The nanobody studied here covers a patch of strands, loops and a bit of helix, where hydrophobic and polar side chains lie close together. The patch belongs to a BapA prefix-like domain-containing protein from the Acinetobacter calcoaceticus/baumannii complex. All structures and outcomes are predictions, untested by experiment.

Target sequence: MVQVSLMANNASKNNTVDINVGQTKNIVVNPKEVAKIDINPEKISSITREGNSAIVHLKDGTEIVLENYFISENPQILFK

Starting nanobody: EVQLVESGGGLVQAGGSLRLSCVASGITISDIQMAWYRQPPGNERDWVATIILTFTMYADSVKGRFTVSRDNAKNTLYLQMNSLEPEDTATYYCWDGYRRIWGQGTLVTVSS

The predicted pose of the binder on its target:
Amino acid sequence: MVQVSLMANNASKNNTVDINVGQTKNIVVNPKEVAKIDINPEKISSITREGNSAIVHLKDGTEIVLENYFISENPQILFK
Amino acid sequence: EVQLVESGGGLVQAGGSLRLSCVASGITISDIQMAWYRQPPGNERDWVATIILTFTMYADSVKGRFTVSRDNAKNTLYLQMNSLEPEDTATYYCWDGYRRIWGQGTLVTVSS
């Protein structure tokens, strides 16, 4: 299971999404949000772009689609 | 004060190579997302490449020809541009994804 947290200006009210191994999950990143993917970066196979989305591909087949990453006001992805 | 300074641009013939540098000061770039953008004459800025940790992403138009990298000891981002084409003519900008700071740009002109 992979947890993704969307962190906004206040940081005290984060949205959290859980992703099962091998699934593809689309997560909309609002303009002022930063995504934290709570994994060791060693588990990442690649990071690619599709449209305005960044797709984080894990070695176990899990795919995390961060929609609007490339048009975000603060395009940042945090890791464990 | 955070500053990004690009260099290495110039005039090059089609098929040639250039390496652009972006020296950062006031911020450590090792753990933040950095990118290269380019603005062709009379057009909007286009995304070229992004580096996140050790992972790199490229626009389809440059994939296989351009390589983004960084040297954390020198706090410097690089763009190696090979097999340059006239369509690569643009002002190239370094971009800091954490502070949303742009460099002043370095002009690359590719002649046919």
């Amino acid at each position: 299971m992979v947890q993704v947290s969307l962190m906004a200006n206040n940081a005290s009210k984060n949205n959290t999404v859980d992703i099962n191994v091998g699934q593809t999950k689309n997560i909309v990143v609002n303009p002022k949000e930063v995504a934290k993917i709570d994994i060791n970066p060693e588990k990442i196979s690649s990071i690619t772009r599709e449209g305005n989305s960044a797709i984080v591909h894990l070695k176990d087949g899990t795919e995390i689609v961060l929609e609007n990453y490339f048009i975000s006001e603060n395009p940042q992805i945090l890791f464990k | 004060e955070v500053q990004l300074v690009e260099s290495g641009g110039g005039l090059v013939q089609a098929g040639g190579s250039l390496r652009l540098s972006c020296v950062a000061s006031g911020i450590t770039i090792s753990d933040i997302q950095m990118a290269w953008y380019r603005q062709p004459p009379g057009n909007e800025r286009d995304w070229v490449a992004t580096i996140i940790l050790t992972f790199t992403m490229y626009a389809d138009s440059v994939k296989g020809r351009f390589t983004v990298s960084r040297d954390n000891a020198k706090n410097t981002l690089y763009l190696q541009m090979n097999s340059l084409e006239p369509e690569d003519t643009a002002t190239y900008y370094c971009w800091d994804g954490y502070r949303r700071i742009w460099g002043q740009g370095t002009l690359v002109t590719v002649s046919s």

Both chains are numbered sequentially, without an antibody numbering scheme. Each trial changes the working design, the best nanobody so far.

## Trial 1: Positions 31, 53 and 57

What happens when Asp31Gly in CDR1 joins Leu53Tyr and Met57Val in CDR2? The variant ranks better and becomes the working design. Position 31 makes no lasting contact either way. Tyr53 keeps target Pro41 but loses Phe79, while Val57 stays against target Ile47 and Phe70 and trades Thr48 for Arg49. Binder Tyr37 and Thr50 gain hydrogen bonds to target Asn74, although some nearby packing disappears. No single change can take the credit.

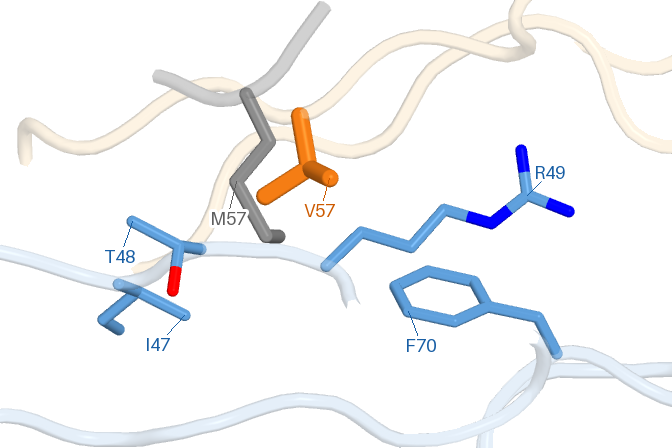
Met57Val beside target Ile47, Thr48, Arg49 and Phe70, with the old side chain gray, the new orange and target residues blue. Each close-up shows one of several predicted models, with close polar atoms joined by dashes; the discussion ignores those that don't recur across predictions.

## Trial 2: Position 95

How does Trp95Arg fare in CDR3? It ranks far worse, with no reliable placement on the target. The tryptophan lay against target Glu73 and Asn74. Arginine could in principle pair with that glutamate, but the broad, rigid ring probably provides support that a flexible chain cannot.

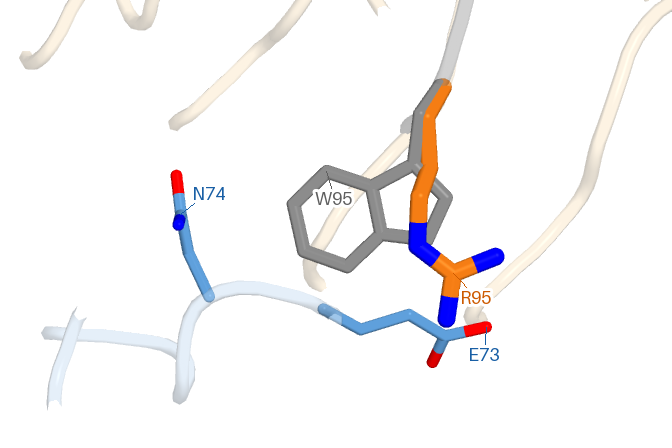
Trp95Arg, overlaid on the earlier pose, near target Glu73 and Asn74.

## Trial 3: Positions 55, 97 and 98

What about Phe55Arg in CDR2, with Gly97Ala and Tyr98Trp in CDR3? Binding becomes far less likely, by the model, and no convincing complex emerges. Phe55 covered target Ile44 through Ile47, whereas the other two positions only grazed target Gln76. Putting a charge beside the isoleucines is a plausible cause, though it is not tested alone here.

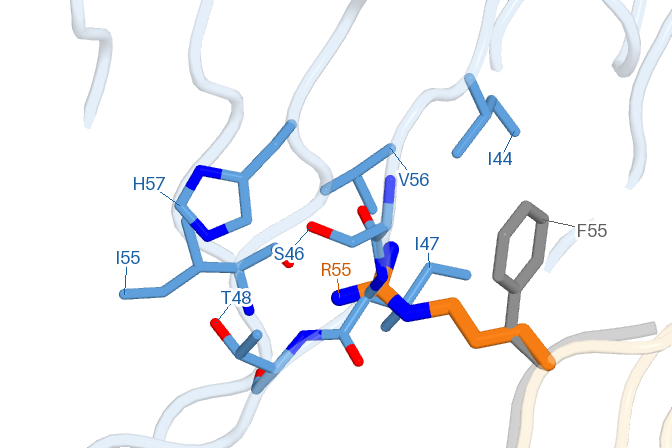
Phe55Arg, overlaid on the earlier pose, near target Ile44, Ser46, Ile47 and Thr48.

## Trial 4: Position 56

Does Thr56Gly, which removes a CDR2 side chain, matter? It gives a better predicted binder and is carried forward. Position 56 only brushes target Ile47 before and after, so glycine may act by letting the backbone adjust. Binder Val57 now reaches target Thr48, and binder Gln33 packs against target Gln76, bonding to its backbone instead of Pro75's. Binder Tyr37 loses its bonds to target Asn74.

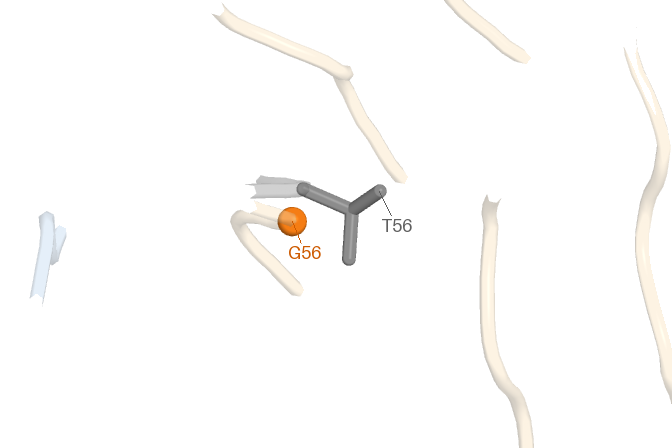
Thr56Gly, with no target residue close enough to draw.

## Trial 5: Position 32

Where does Ile32Lys in CDR1 leave the design? It comes out behind in the prediction. Both residues hardly meet target Gln76. Binder Arg100 gains a salt bridge with target Glu73 and binder Tyr98 settles against Gln76, but binder Gln33 loses its bond to the Gln76 backbone. The isoleucine may help hold CDR1 in shape.

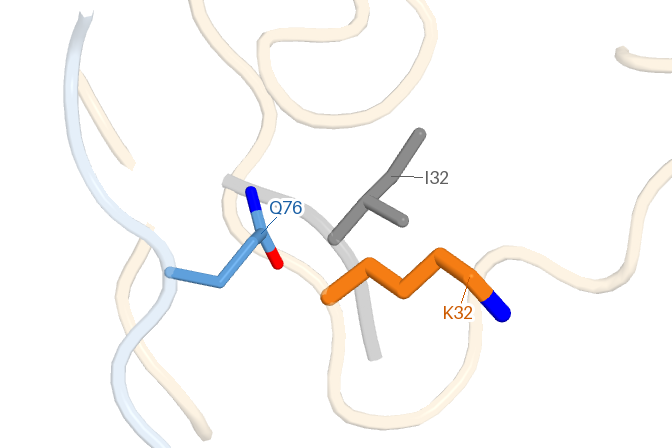
Ile32Lys near target Gln76.

## Trial 6: Position 55

What does Phe55Leu do? The variant is predicted to bind more weakly. Leucine still touches target Ile44 and Ile47 but misses Ser46, suggesting that the ring's breadth matters as well as its hydrophobicity.

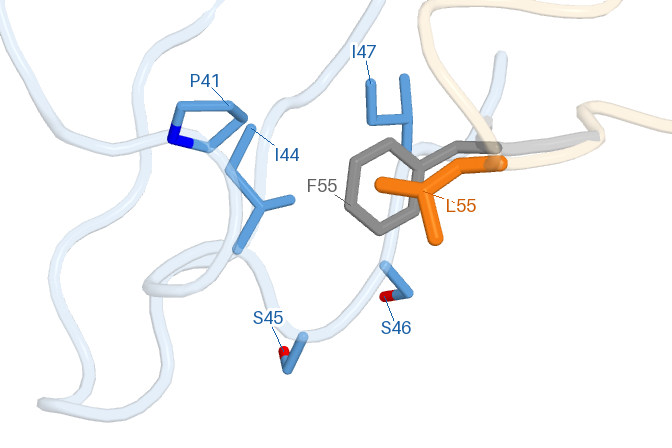
Phe55Leu beside target Pro41 and Ile44 through Ile47.

## Trial 7: Positions 55, 57 and 98

How do Phe55Met, Val57Met and Tyr98Ser perform together? They make a much poorer predicted binder, whose position is uncertain. Phe55 and Val57 together covered much of target Ile44 through Arg49, and flexible methionines may fit that stretch less snugly. Serine also removes a ring that skimmed target Asn74 and Gln76, so the blame cannot be assigned.

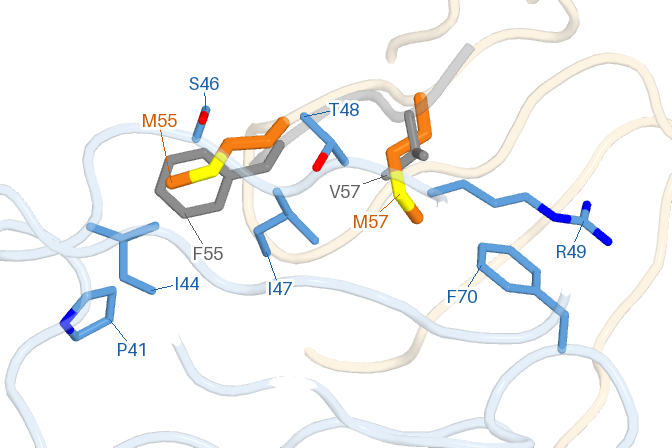
Phe55Met and Val57Met near target Ile44, Ser46, Ile47, Thr48, Arg49 and Phe70.

## Trial 8: Positions 53, 57 and 98

And if Val57Met comes with Tyr53Lys and Tyr98Glu? The design falls far behind in the prediction, again without a trustworthy pose. Tyr53 rested on target Pro41 and Phe79, a nonpolar surface that presumably suits a ring more than a charged lysine, although the other changes may contribute.

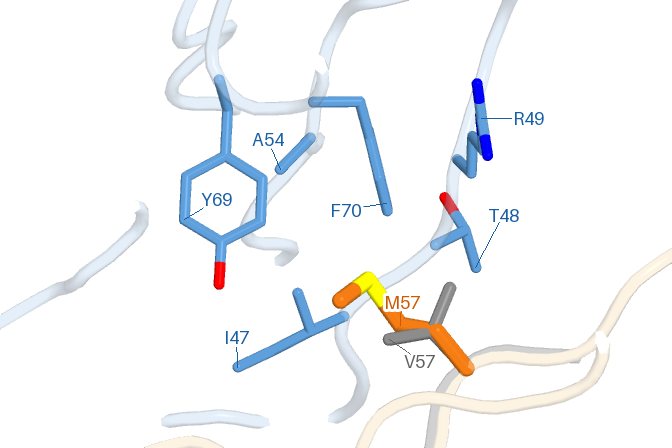
Val57Met near target Ile47, Thr48, Arg49, Tyr69 and Phe70.

## Trial 9: Positions 57, 98 and 100

What if Val57Met and Tyr98Glu are joined by Arg100Lys in CDR3? This combination ranks far worse. Met57 retains target Ile47 but loses Thr48 and Arg49, and Glu98 merely grazes target Gln76. Lys100 lies against target Asn74, whereas the arginine brushed Glu73. The reduced packing at 57 may explain part of the drop.

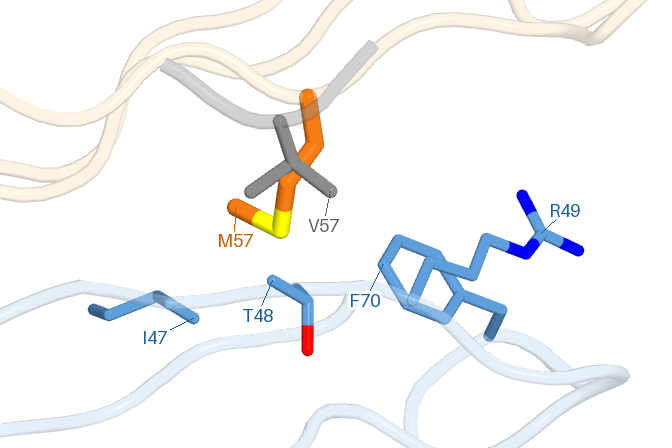
Val57Met near target Ile47, Thr48, Arg49 and Phe70.

## Trial 10: Position 97

What comes of Gly97Ser? The ranking is about the same, and the working design keeps glycine. Serine packs against target Pro75, which glycine hardly reached, and binder Tyr98 meets target Gln76. However, binder Gln33 loses its bonds to the backbone of target Gln76 and Ile77, so gains and losses may cancel.

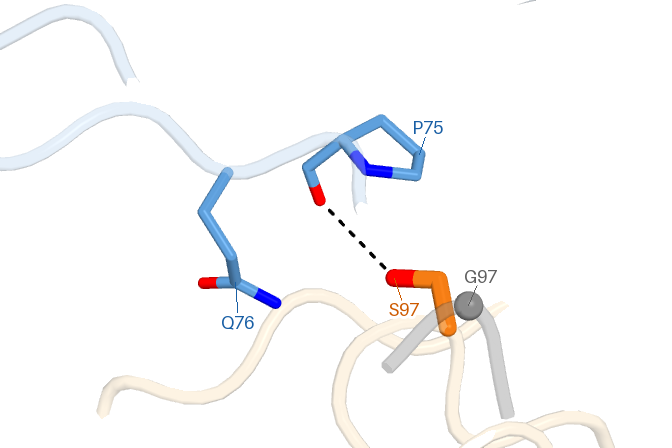
Gly97Ser beside target Pro75 and Gln76.

## Trial 11: Positions 33, 50 and 57

How does the model judge Gln33Glu with Thr50Ser and Val57Trp? It finds binding much less likely and cannot place the nanobody confidently. Gln33 hydrogen-bonded to target Tyr69 and the backbone of Gln76 and Ile77, while Thr50 touched target Phe70. Glutamate cannot donate side-chain hydrogen bonds, serine offers less packing surface, and tryptophan may crowd the valine's site; any of these could be responsible.

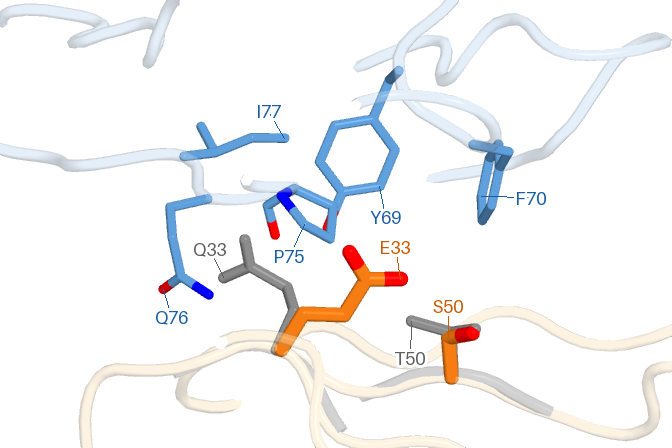
Gln33Glu and Thr50Ser, overlaid on the earlier pose, near target Tyr69, Phe70, Pro75, Gln76 and Ile77.

## Trial 12: Position 100

What is the effect of Arg100Ile? The result is a poorer predicted binder. Arginine only brushed target Glu73, but isoleucine makes no lasting contact at all. A long, positive side chain may be useful near that acid even without close packing.

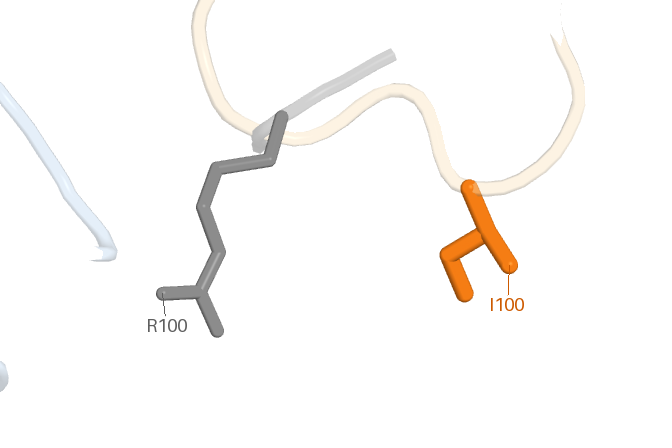
Arg100Ile, with the old binder overlaid on the new pose and no target residue close enough to draw.

## Trial 13: Position 33

What does Gln33Asp do on its own? It ranks far better and becomes the working design. Aspartate keeps the bonds to target Tyr69 and the Ile77 backbone, and now bonds to target Gln76 through both side chain and backbone. Binder Gly31 adds a backbone bond to Gln76, while binder Tyr98 packs there and bonds through its backbone to target Asn74. The shorter hydrogen-bond acceptor seems to let both loops settle closer.

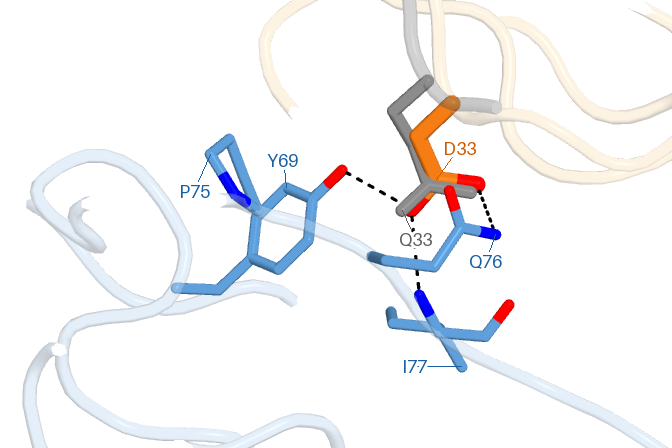
Gln33Asp among target Tyr69, Pro75, Gln76 and Ile77.

## Trial 14: Position 56

Does Gly56Met make a difference? The prediction hardly moves, and glycine stays. Methionine likewise only skims target Ile47, while binder Arg100 swaps a bond to the target Glu73 backbone for a salt bridge. Small size alone is thus unlikely to explain glycine's earlier advantage; threonine's branching may have constrained the backbone.

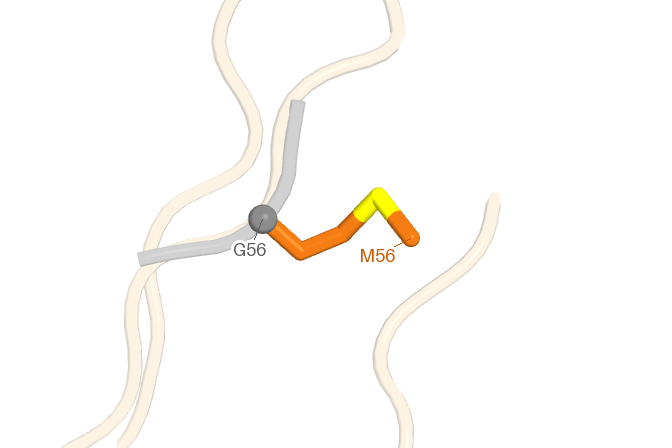
Gly56Met, with no target residue close enough to draw.

## Trial 15: Position 55

How does Phe55Glu compare? It is predicted to bind more weakly. Like leucine, glutamate reaches target Ile44 and Ile47 but not Ser46. Since neutral and charged replacements both fall short, losing the broad ring is the likely shared cause.

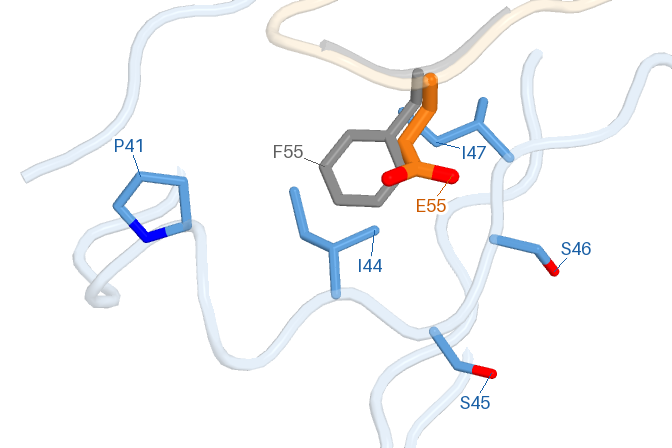
Phe55Glu beside target Pro41 and Ile44 through Ile47.

## Trial 16: Positions 55, 97 and 98

What follows from Phe55Ala with Gly97Ala and Tyr98Trp? The variant comes out far behind in the prediction. Ala55 touches only target Ile47, and Trp98 keeps target Gln76 but loses its packing and backbone bond with Asn74. Ala97 packs against target Pro75 and binder Arg100 against target Glu73, apparently too little to compensate.

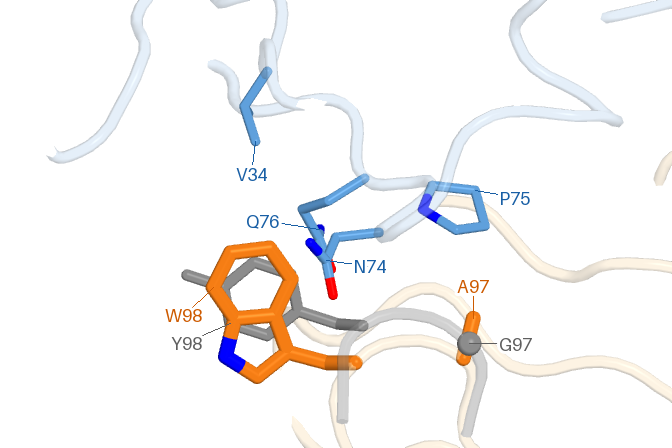
Gly97Ala and Tyr98Trp near target Val34, Asn74, Pro75 and Gln76.

## Trial 17: Positions 33, 52 and 100

What happens with Asp33Glu, Ile52Lys and Arg100His? The design is far less likely to bind, by the model, and has no dependable pose. Ile52 sat among target Ile47, Tyr69, Ile77 and Phe79, where burying a charge would probably be costly. Glutamate may also overshoot the aspartate's bonding partners, and histidine may miss the target Glu73 backbone that arginine reached.

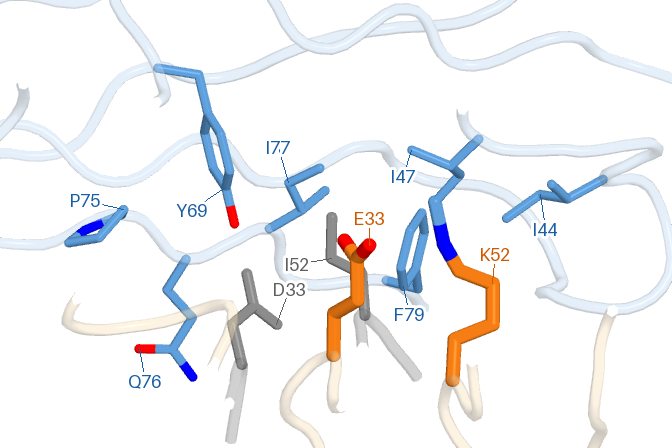
Asp33Glu and Ile52Lys near target Ile44, Ile47, Tyr69, Pro75, Gln76, Ile77 and Phe79.

## What the target asks of a binder

The best design is that of trial 13, carrying Asp31Gly, Gln33Asp, Leu53Tyr, Thr56Gly and Met57Val. It ranks far better than the start, with a confidently predicted interface.

Final nanobody: EVQLVESGGGLVQAGGSLRLSCVASGITISGIDMAWYRQPPGNERDWVATIIYTFGVYADSVKGRFTVSRDNAKNTLYLQMNSLEPEDTATYYCWDGYRRIWGQGTLVTVSS

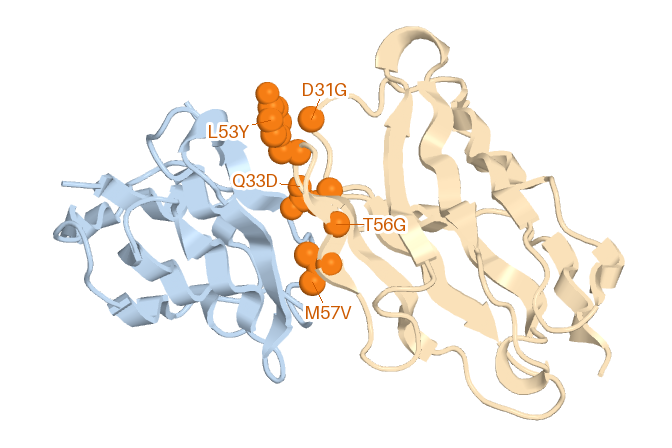
The final complex, with the target pale blue, the binder pale orange and side chains that differ from the start as orange spheres.

The predictions favor a short hydrogen-bond acceptor, aspartate, at binder position 33, facing target Tyr69, Gln76 and Ile77. Beside it they favor hydrophobic cover: binder Ile52 amid target Ile47, Ile77 and Phe79, Tyr53 on Pro41 and Phe79, Phe55 across Ile44, Ser46 and Ile47, and compact Val57 along Ile47 to Arg49. Framework Trp47, never varied, covers target Arg49 and Phe70. Binder Tyr98 and Arg100 supply hydrogen bonds to the target loop at Asn74 and Glu73, while positions 56 and 97 allow some variation.

The predictions argue against replacing the ring at 55, putting a positive charge at 32 or 95, or placing isoleucine at 100. Glutamate at 33, lysine at 52 or 53, larger residues at 57 and replacements of Tyr98 also merit caution, though they fared badly only in combination with other changes.